Design review of a nanobody against an Amycolatopsis DUF6907 protein

A phenylalanine on a strand, with acidic and polar residues around it, marks this site on the DUF6907 domain-containing protein from Amycolatopsis sp. HUAS 11-8. Every structure and binding outcome here is computed, and none has been measured.

Target sequence: MTNTIGTAAAAQSPAVLEIAPKRRPYWQAAPCPVWCSAEHTDDAAPVDRNHFSTWSAEMPLTLEAPEISHGAAGAVTAEAAVVEVYLVQHHREIEPRVIVGDQGTREFTLTPAEALELARALTIAAKLATPEVAR

Starting nanobody: EVQLVESGGGLVQAGGSLRLSCAASGRTRSIEKTGWFRQAPGKERTFVARIYRRGGDTYYADSVKGRFTISRDNAKNTVYLQMNSLKPEDTAIYYCAAGTSIDKPDEYDYWGQGTQVTVSS

Predicted complex (target, then binder):
Amino acid sequence: MTNTIGTAAAAQSPAVLEIAPKRRPYWQAAPCPVWCSAEHTDDAAPVDRNHFSTWSAEMPLTLEAPEISHGAAGAVTAEAAVVEVYLVQHHREIEPRVIVGDQGTREFTLTPAEALELARALTIAAKLATPEVAR
Amino acid sequence: EVQLVESGGGLVQAGGSLRLSCAASGRTRSIEKTGWFRQAPGKERTFVARIYRRGGDTYYADSVKGRFTISRDNAKNTVYLQMNSLKPEDTAIYYCAAGTSIDKPDEYDYWGQGTQVTVSS
Repeated sequence: MTNTIGTAAAAQSPAVLEIAPKRRPYWQAAPCPVWCSAEHTDDAAPVDRNHFSTWSAEMPLTLEAPEISHGAAGAVTAEAAVVEVYLVQHHREIEPRVIVGDQGTREFTLTPAEALELARALTIAAKLATPEVAR
Repeated sequence: EVQLVESGGGLVQAGGSLRLSCAASGRTRSIEKTGWFRQAPGKERTFVARIYRRGGDTYYADSVKGRFTISRDNAKNTVYLQMNSLKPEDTAIYYCAAGTSIDKPDEYDYWGQGTQVTVSS
């Protein structure tokens, strides 16, 4: 509703935007967190009632073995291993889980507080390993 | 680039079961969701089921709820569709599709060639 007049910039006529209210499933007591991109439906199974983020951080790594793919006609590609970070929260959980993983089978599941502590530890380690006057 | 290869289709009598497999290869870690679609002769391709990488949530068309189960084996880069209590109306070519966007559940970037499922009465 609030977007109706301002977004209708067609050359022939302004379009009235009908903003359909986003209906929440009966099981979802609160609106989605701002980071949630999941589509929620009334008939979702209980285990499928998760919020998950569109946002993620993705960091290529240089010391891990690259991932090798064999494509059509024998083409071979190598891609850097990655670490990714994103959010998941089951609708019954009090806070989101911070997922740190490799886009494969390995992941750590952290509370937000644990993620902050890991960030501090990584910062300290990186500073110790990077001499300020190294040339 | 991702390649998808379906397998497991065939001929089955009504009430029977089949399990379809969708093996992904190539740059598979960009995949955020995998879906199954089907197309009966002379009809439009329709959604069957979808599974998201983040959270592992699954979604189903009303016509298959309670009978079909989508699942994923990350170690094998393979998504399965377990089809139980099959009906002649389930006869179609079944396509696996993979998408890289998470916000747009109907957008799929990669498609397999399809596998025929025929359910005889």

Numbering is sequential along each chain, not an antibody scheme. That phenylalanine, target Phe52, meets the binder's CDR2 and CDR3 loops, while CDR1 reaches target Ser69 and Glu79. Each candidate adds one mutation to the parent sequence, the best design so far.

With R54Y, the binder is predicted to bind far less readily. In CDR2, Arg54 lies against target Phe52 and Tyr86 and hydrogen-bonds to Ser56 and the backbone of Ser53, Thr54 and Trp55. Tyrosine yields no reliable pose, probably because it cannot replace arginine's spread of hydrogen-bond donors.

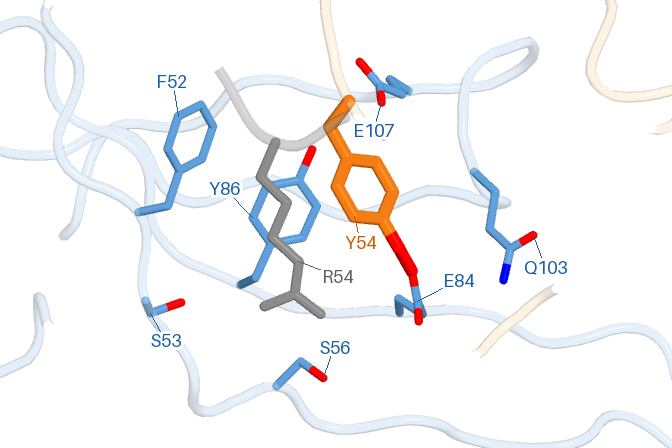
R54Y, with the old side chain gray, the new one orange, and target residues including Phe52, Ser56 and Tyr86 blue. Dashes in these pictures mark polar contacts in a single prediction; the description keeps to bonds found in a majority of the models.

Put simply, Y52P makes the modelled binder stick much less tightly. The CDR2 tyrosine rests on target Phe52, whereas the proline variant cannot be placed with confidence. Proline removes the aromatic ring and may also distort the loop.

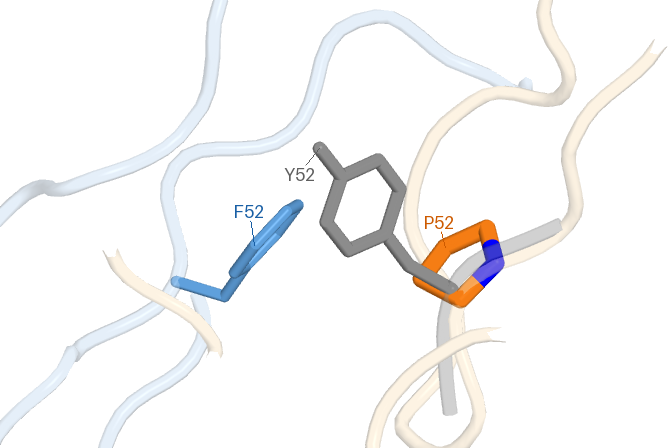
Y52P laid onto the parent's pose, beside target Phe52.

Modelling suggests a large loss of affinity upon R53S. Arg53 in CDR2 forms a salt bridge with target Glu84. Serine is short and uncharged, which may be why no dependable complex emerges.

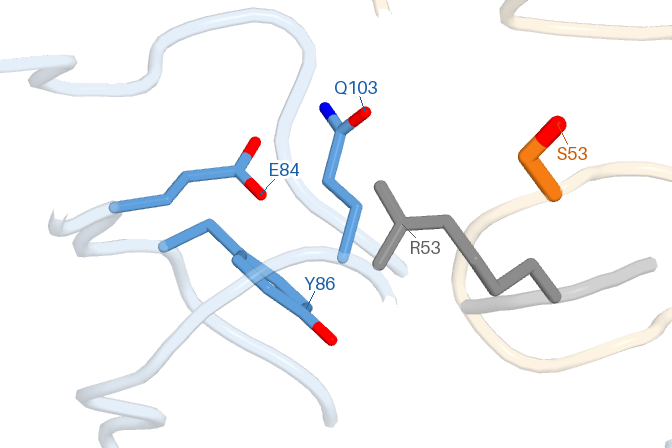
R53S with target Glu84, Tyr86 and Gln103.

The G55M mutation seems to hurt predicted binding. Gly55 in CDR2 only grazes target Asn50 and Val88, and methionine leaves the pose uncertain. The loop may need glycine's flexibility or lack room for a side chain.

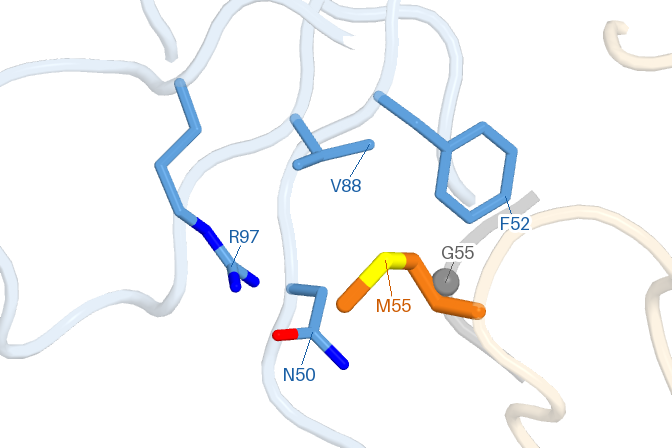
G55M with target Asn50, Phe52, Val88 and Arg97.

If E32Q were made, binding would be expected to stay about the same. Neither side chain keeps a steady hold on the target from this CDR1 position. Binder Arg29 gains a salt bridge to target Glu67 without evident benefit, and the parent sequence stands.

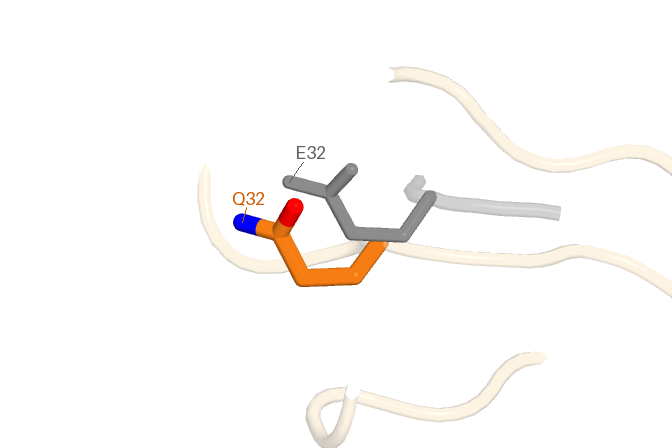
E32Q, with no target residue near enough to draw.

Carrying D57H, the binder is predicted to bind less readily. Asp57 in CDR2 fits against target Asp48, Asn50 and Phe52, hydrogen-bonding to the side chain and backbone of Asn50. Histidine removes a negative charge close to Asp48 but gives no trustworthy pose, perhaps because its ring is too bulky.

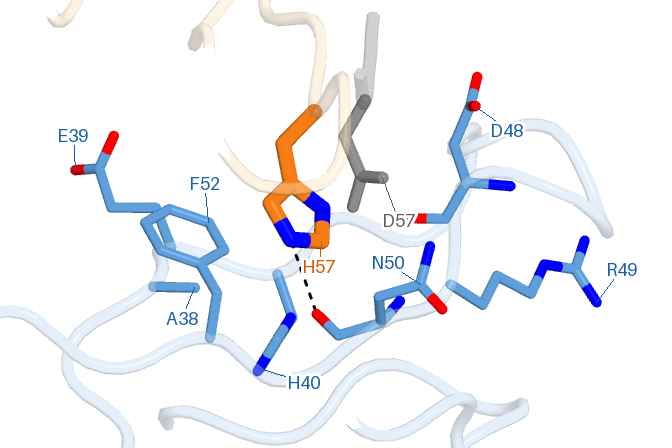
D57H with target Asp48, Asn50, Phe52 and their neighbours.

In short, T58K makes the modelled binder stick more tightly. Thr58 in CDR2 hydrogen-bonds to target Asp48 through both backbone and side chain. Lysine keeps the backbone bond, lies along this helical aspartate and forms a salt bridge with it, so charge pairing plausibly explains the gain. T58K joins the parent sequence.

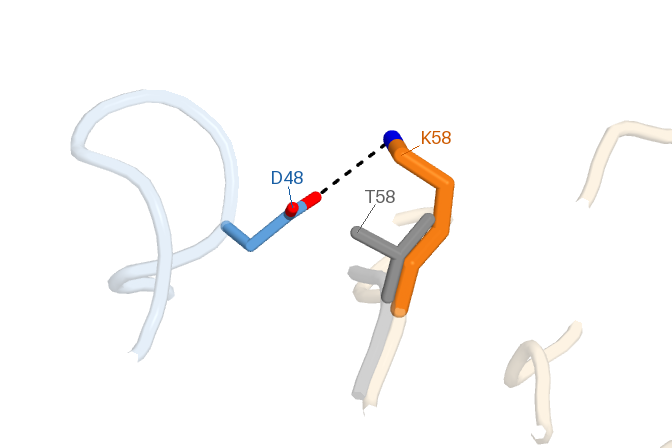
T58K with target Asp48.

Modelling suggests that the binder loses affinity upon R50N. In the new parent sequence, Arg50 of CDR2 forms a salt bridge with target Glu39, while asparagine makes no lasting contact. The pose shifts, and binder Tyr52 stops resting on Glu39.

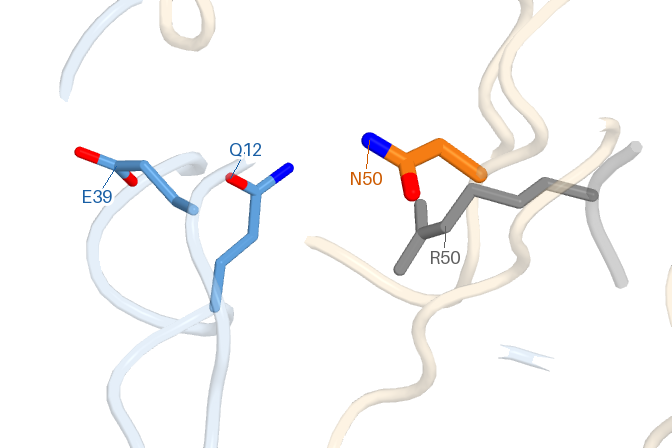
R50N with target Gln12 and Glu39.

The R50Q mutation also appears to hurt computed binding. The bridge to target Glu39 disappears and the binder moves. Its Tyr52 and Tyr59 lose their packing against Glu39, as does its Asp57 against target Phe52, although its Arg29 settles on target Glu67. Both amides presumably lack the necessary charge and reach.

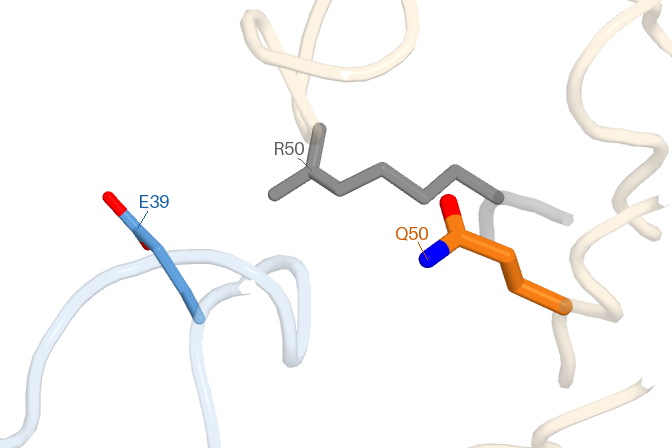
R50Q with target Glu39.

If R54S were made, binding would be expected to suffer badly. No convincing pose remains. Serine can hydrogen-bond, but it is probably too short to span target Phe52, Tyr86 and the loop from Ser53 to Ser56 as arginine does.

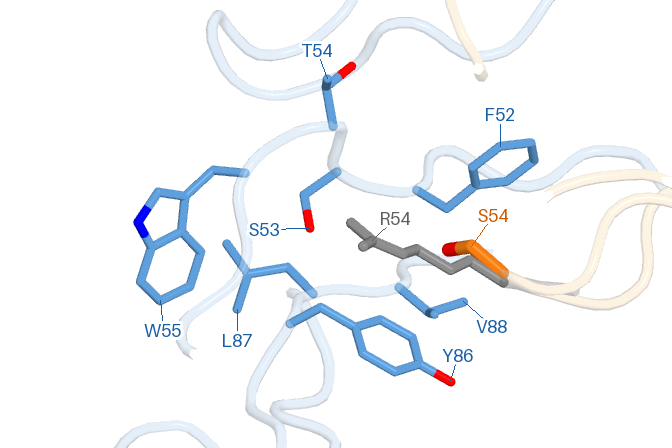
R54S laid onto the parent's pose, with target residues including Phe52, Trp55 and Tyr86.

With R54L, the binder is predicted to bind far less readily, and its placement is unresolved. Leucine offers a nonpolar surface for the target's aromatic rings but none of arginine's side-chain hydrogen bonds, suggesting that packing alone is insufficient.

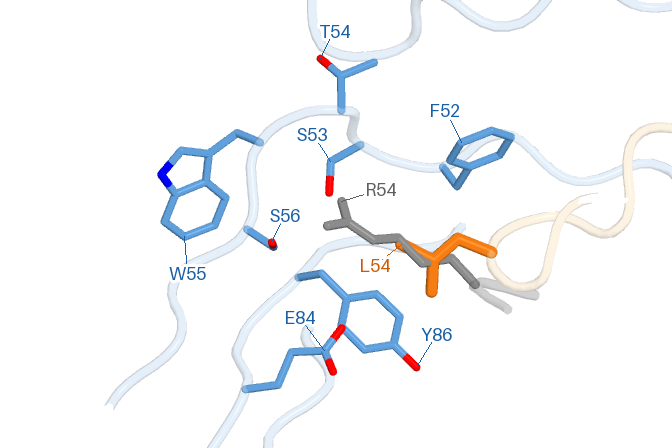
R54L with target Phe52 through Ser56, Glu84 and Tyr86.

Put simply, D57N makes the modelled binder stick far more tightly. Asparagine keeps aspartate's hydrogen bonds to target Asn50, still nestles against Asp48 and Phe52, and adds a hydrogen bond to the Asp48 backbone. The likely advantage is that a nearly identical shape now offers a donor and no longer repels Asp48.

The pose also shifts. Binder Gly26 gains a backbone hydrogen bond to target Ser69, binder Arg29 bonds to the backbone of target Asp102, and binder Glu32 approaches the like-charged target Glu84. D57N joins T58K in the parent sequence.

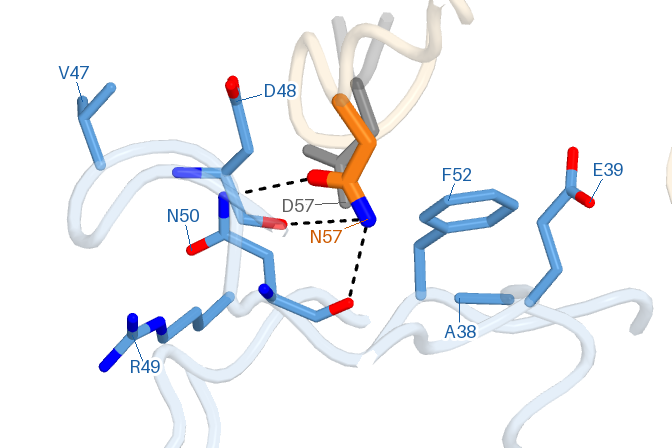
D57N with target Asp48, Asn50, Phe52 and their neighbours.

Modelling indicates a steep loss of affinity upon N57K, with no reliable pose. A positive charge might seem suited to target Asp48, but lysine probably cannot reproduce the compact amide's hydrogen bonds to Asp48 and Asn50.

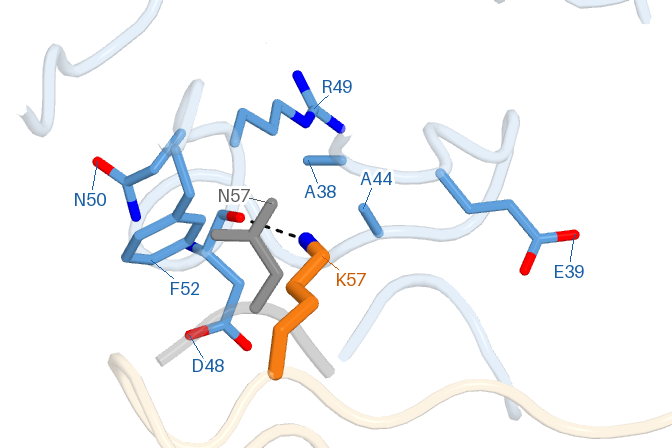
N57K with target residues including Glu39, Asp48 and Asn50.

The I102E mutation seems to hurt predicted binding. Both isoleucine and glutamate at this CDR3 position lie against target Phe52 and Thr54, so the contacts do not explain the loss. Holding a charge against an aromatic face may be costly.

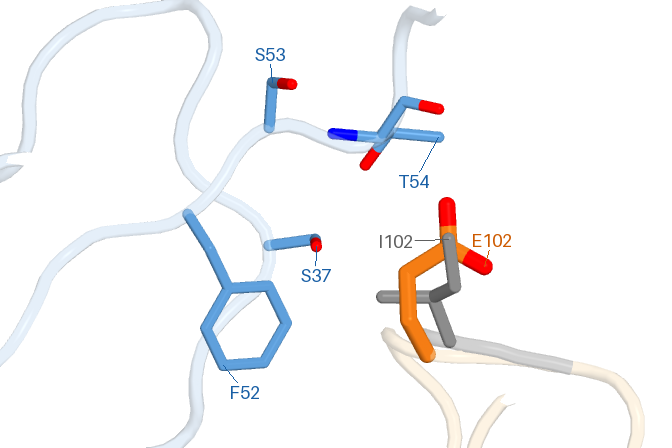
I102E with target Ser37, Phe52, Ser53 and Thr54.

If N57S were made, binding would be expected to weaken greatly. Serine retains hydrogen bonds to the target's Asp48 backbone and Asn50 side chain, but loses the Asn50 backbone bond and the contact with Phe52. It appears too small, and a salt bridge gained between binder Arg29 and target Glu79 does not compensate.

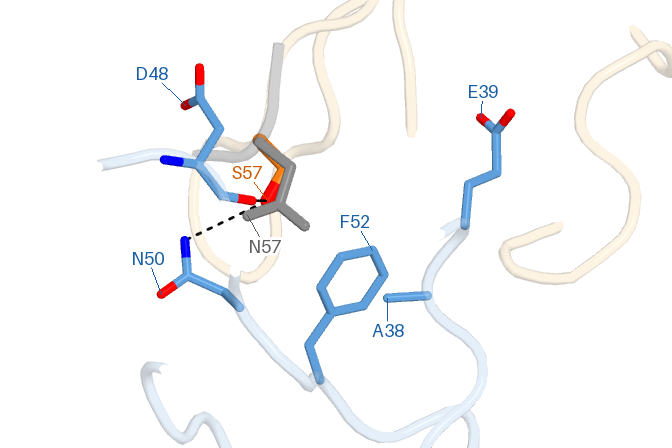
N57S with target Ala38, Glu39, Asp48, Asn50 and Phe52.

Bearing R54H, the binder is predicted to bind much less readily and has no settled pose. Histidine is flat and polar, but it is shorter than arginine and mostly neutral, so it probably cannot hold the target loop from Ser53 to Ser56.

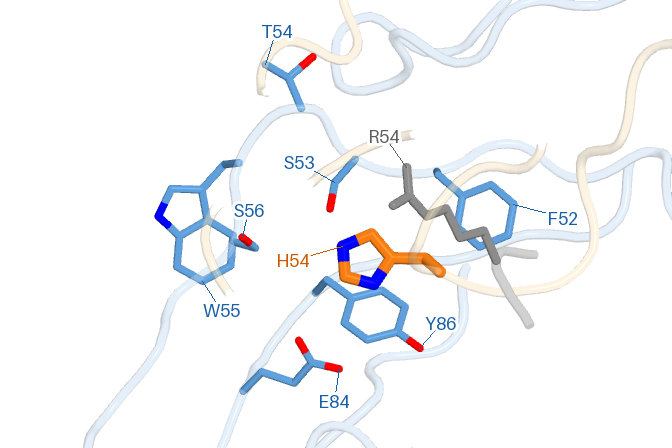
R54H with target Phe52 through Ser56, Glu84 and Tyr86.

Modelling suggests that affinity falls sharply upon N57R. Asparagine's close fit against target Asp48, Asn50 and Phe52 gives way to an uncertain pose. Arginine has donors to spare but is probably too large here, as lysine and histidine appear to be.

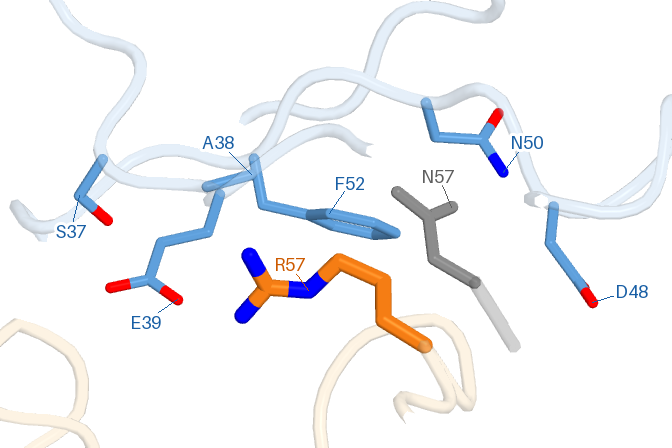
N57R with target residues including Asp48, Asn50 and Phe52.

The best design carries T58K and D57N. It has a confidently modelled interface and is predicted to bind far better than the starting nanobody.

Final sequence: EVQLVESGGGLVQAGGSLRLSCAASGRTRSIEKTGWFRQAPGKERTFVARIYRRGGNKYYADSVKGRFTISRDNAKNTVYLQMNSLKPEDTAIYYCAAGTSIDKPDEYDYWGQGTQVTVSS

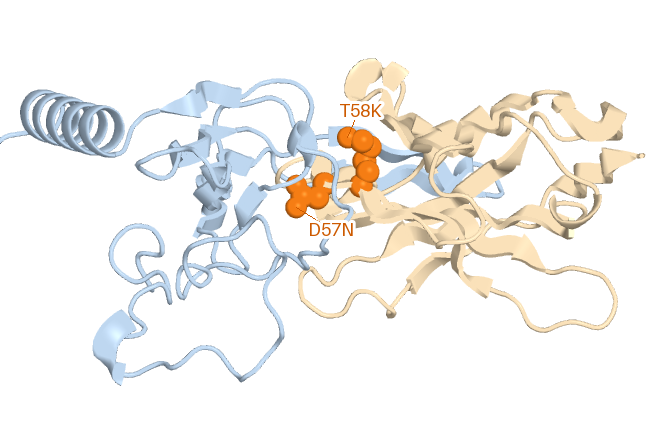
The final complex, with the target pale blue, the binder pale orange and the side chains changed by D57N and T58K as orange spheres.

The predictions favor a binder whose CDR2 carries the interface around target Phe52. Binder position 54 wants arginine, which combines aromatic packing with hydrogen bonds to the target's loop backbone; tyrosine, serine, leucine and histidine all fare far worse. Position 57 wants the neutral amide of asparagine, ahead of an acid, a smaller residue or a bulky base. The positive charge for target Asp48 is better supplied by lysine at binder position 58.

The predictions also favor keeping binder Arg50 and Arg53 opposite target Glu39 and Glu84, binder Tyr52 and Ile102 against target Phe52, and glycine at binder position 55. They argue against neutralizing those arginines, or placing proline at 52, methionine at 55 or glutamate at 102. Positive side chains appear to suit this acidic site where they can reach a partner, but at binder position 57 size and hydrogen-bond geometry seem to come first.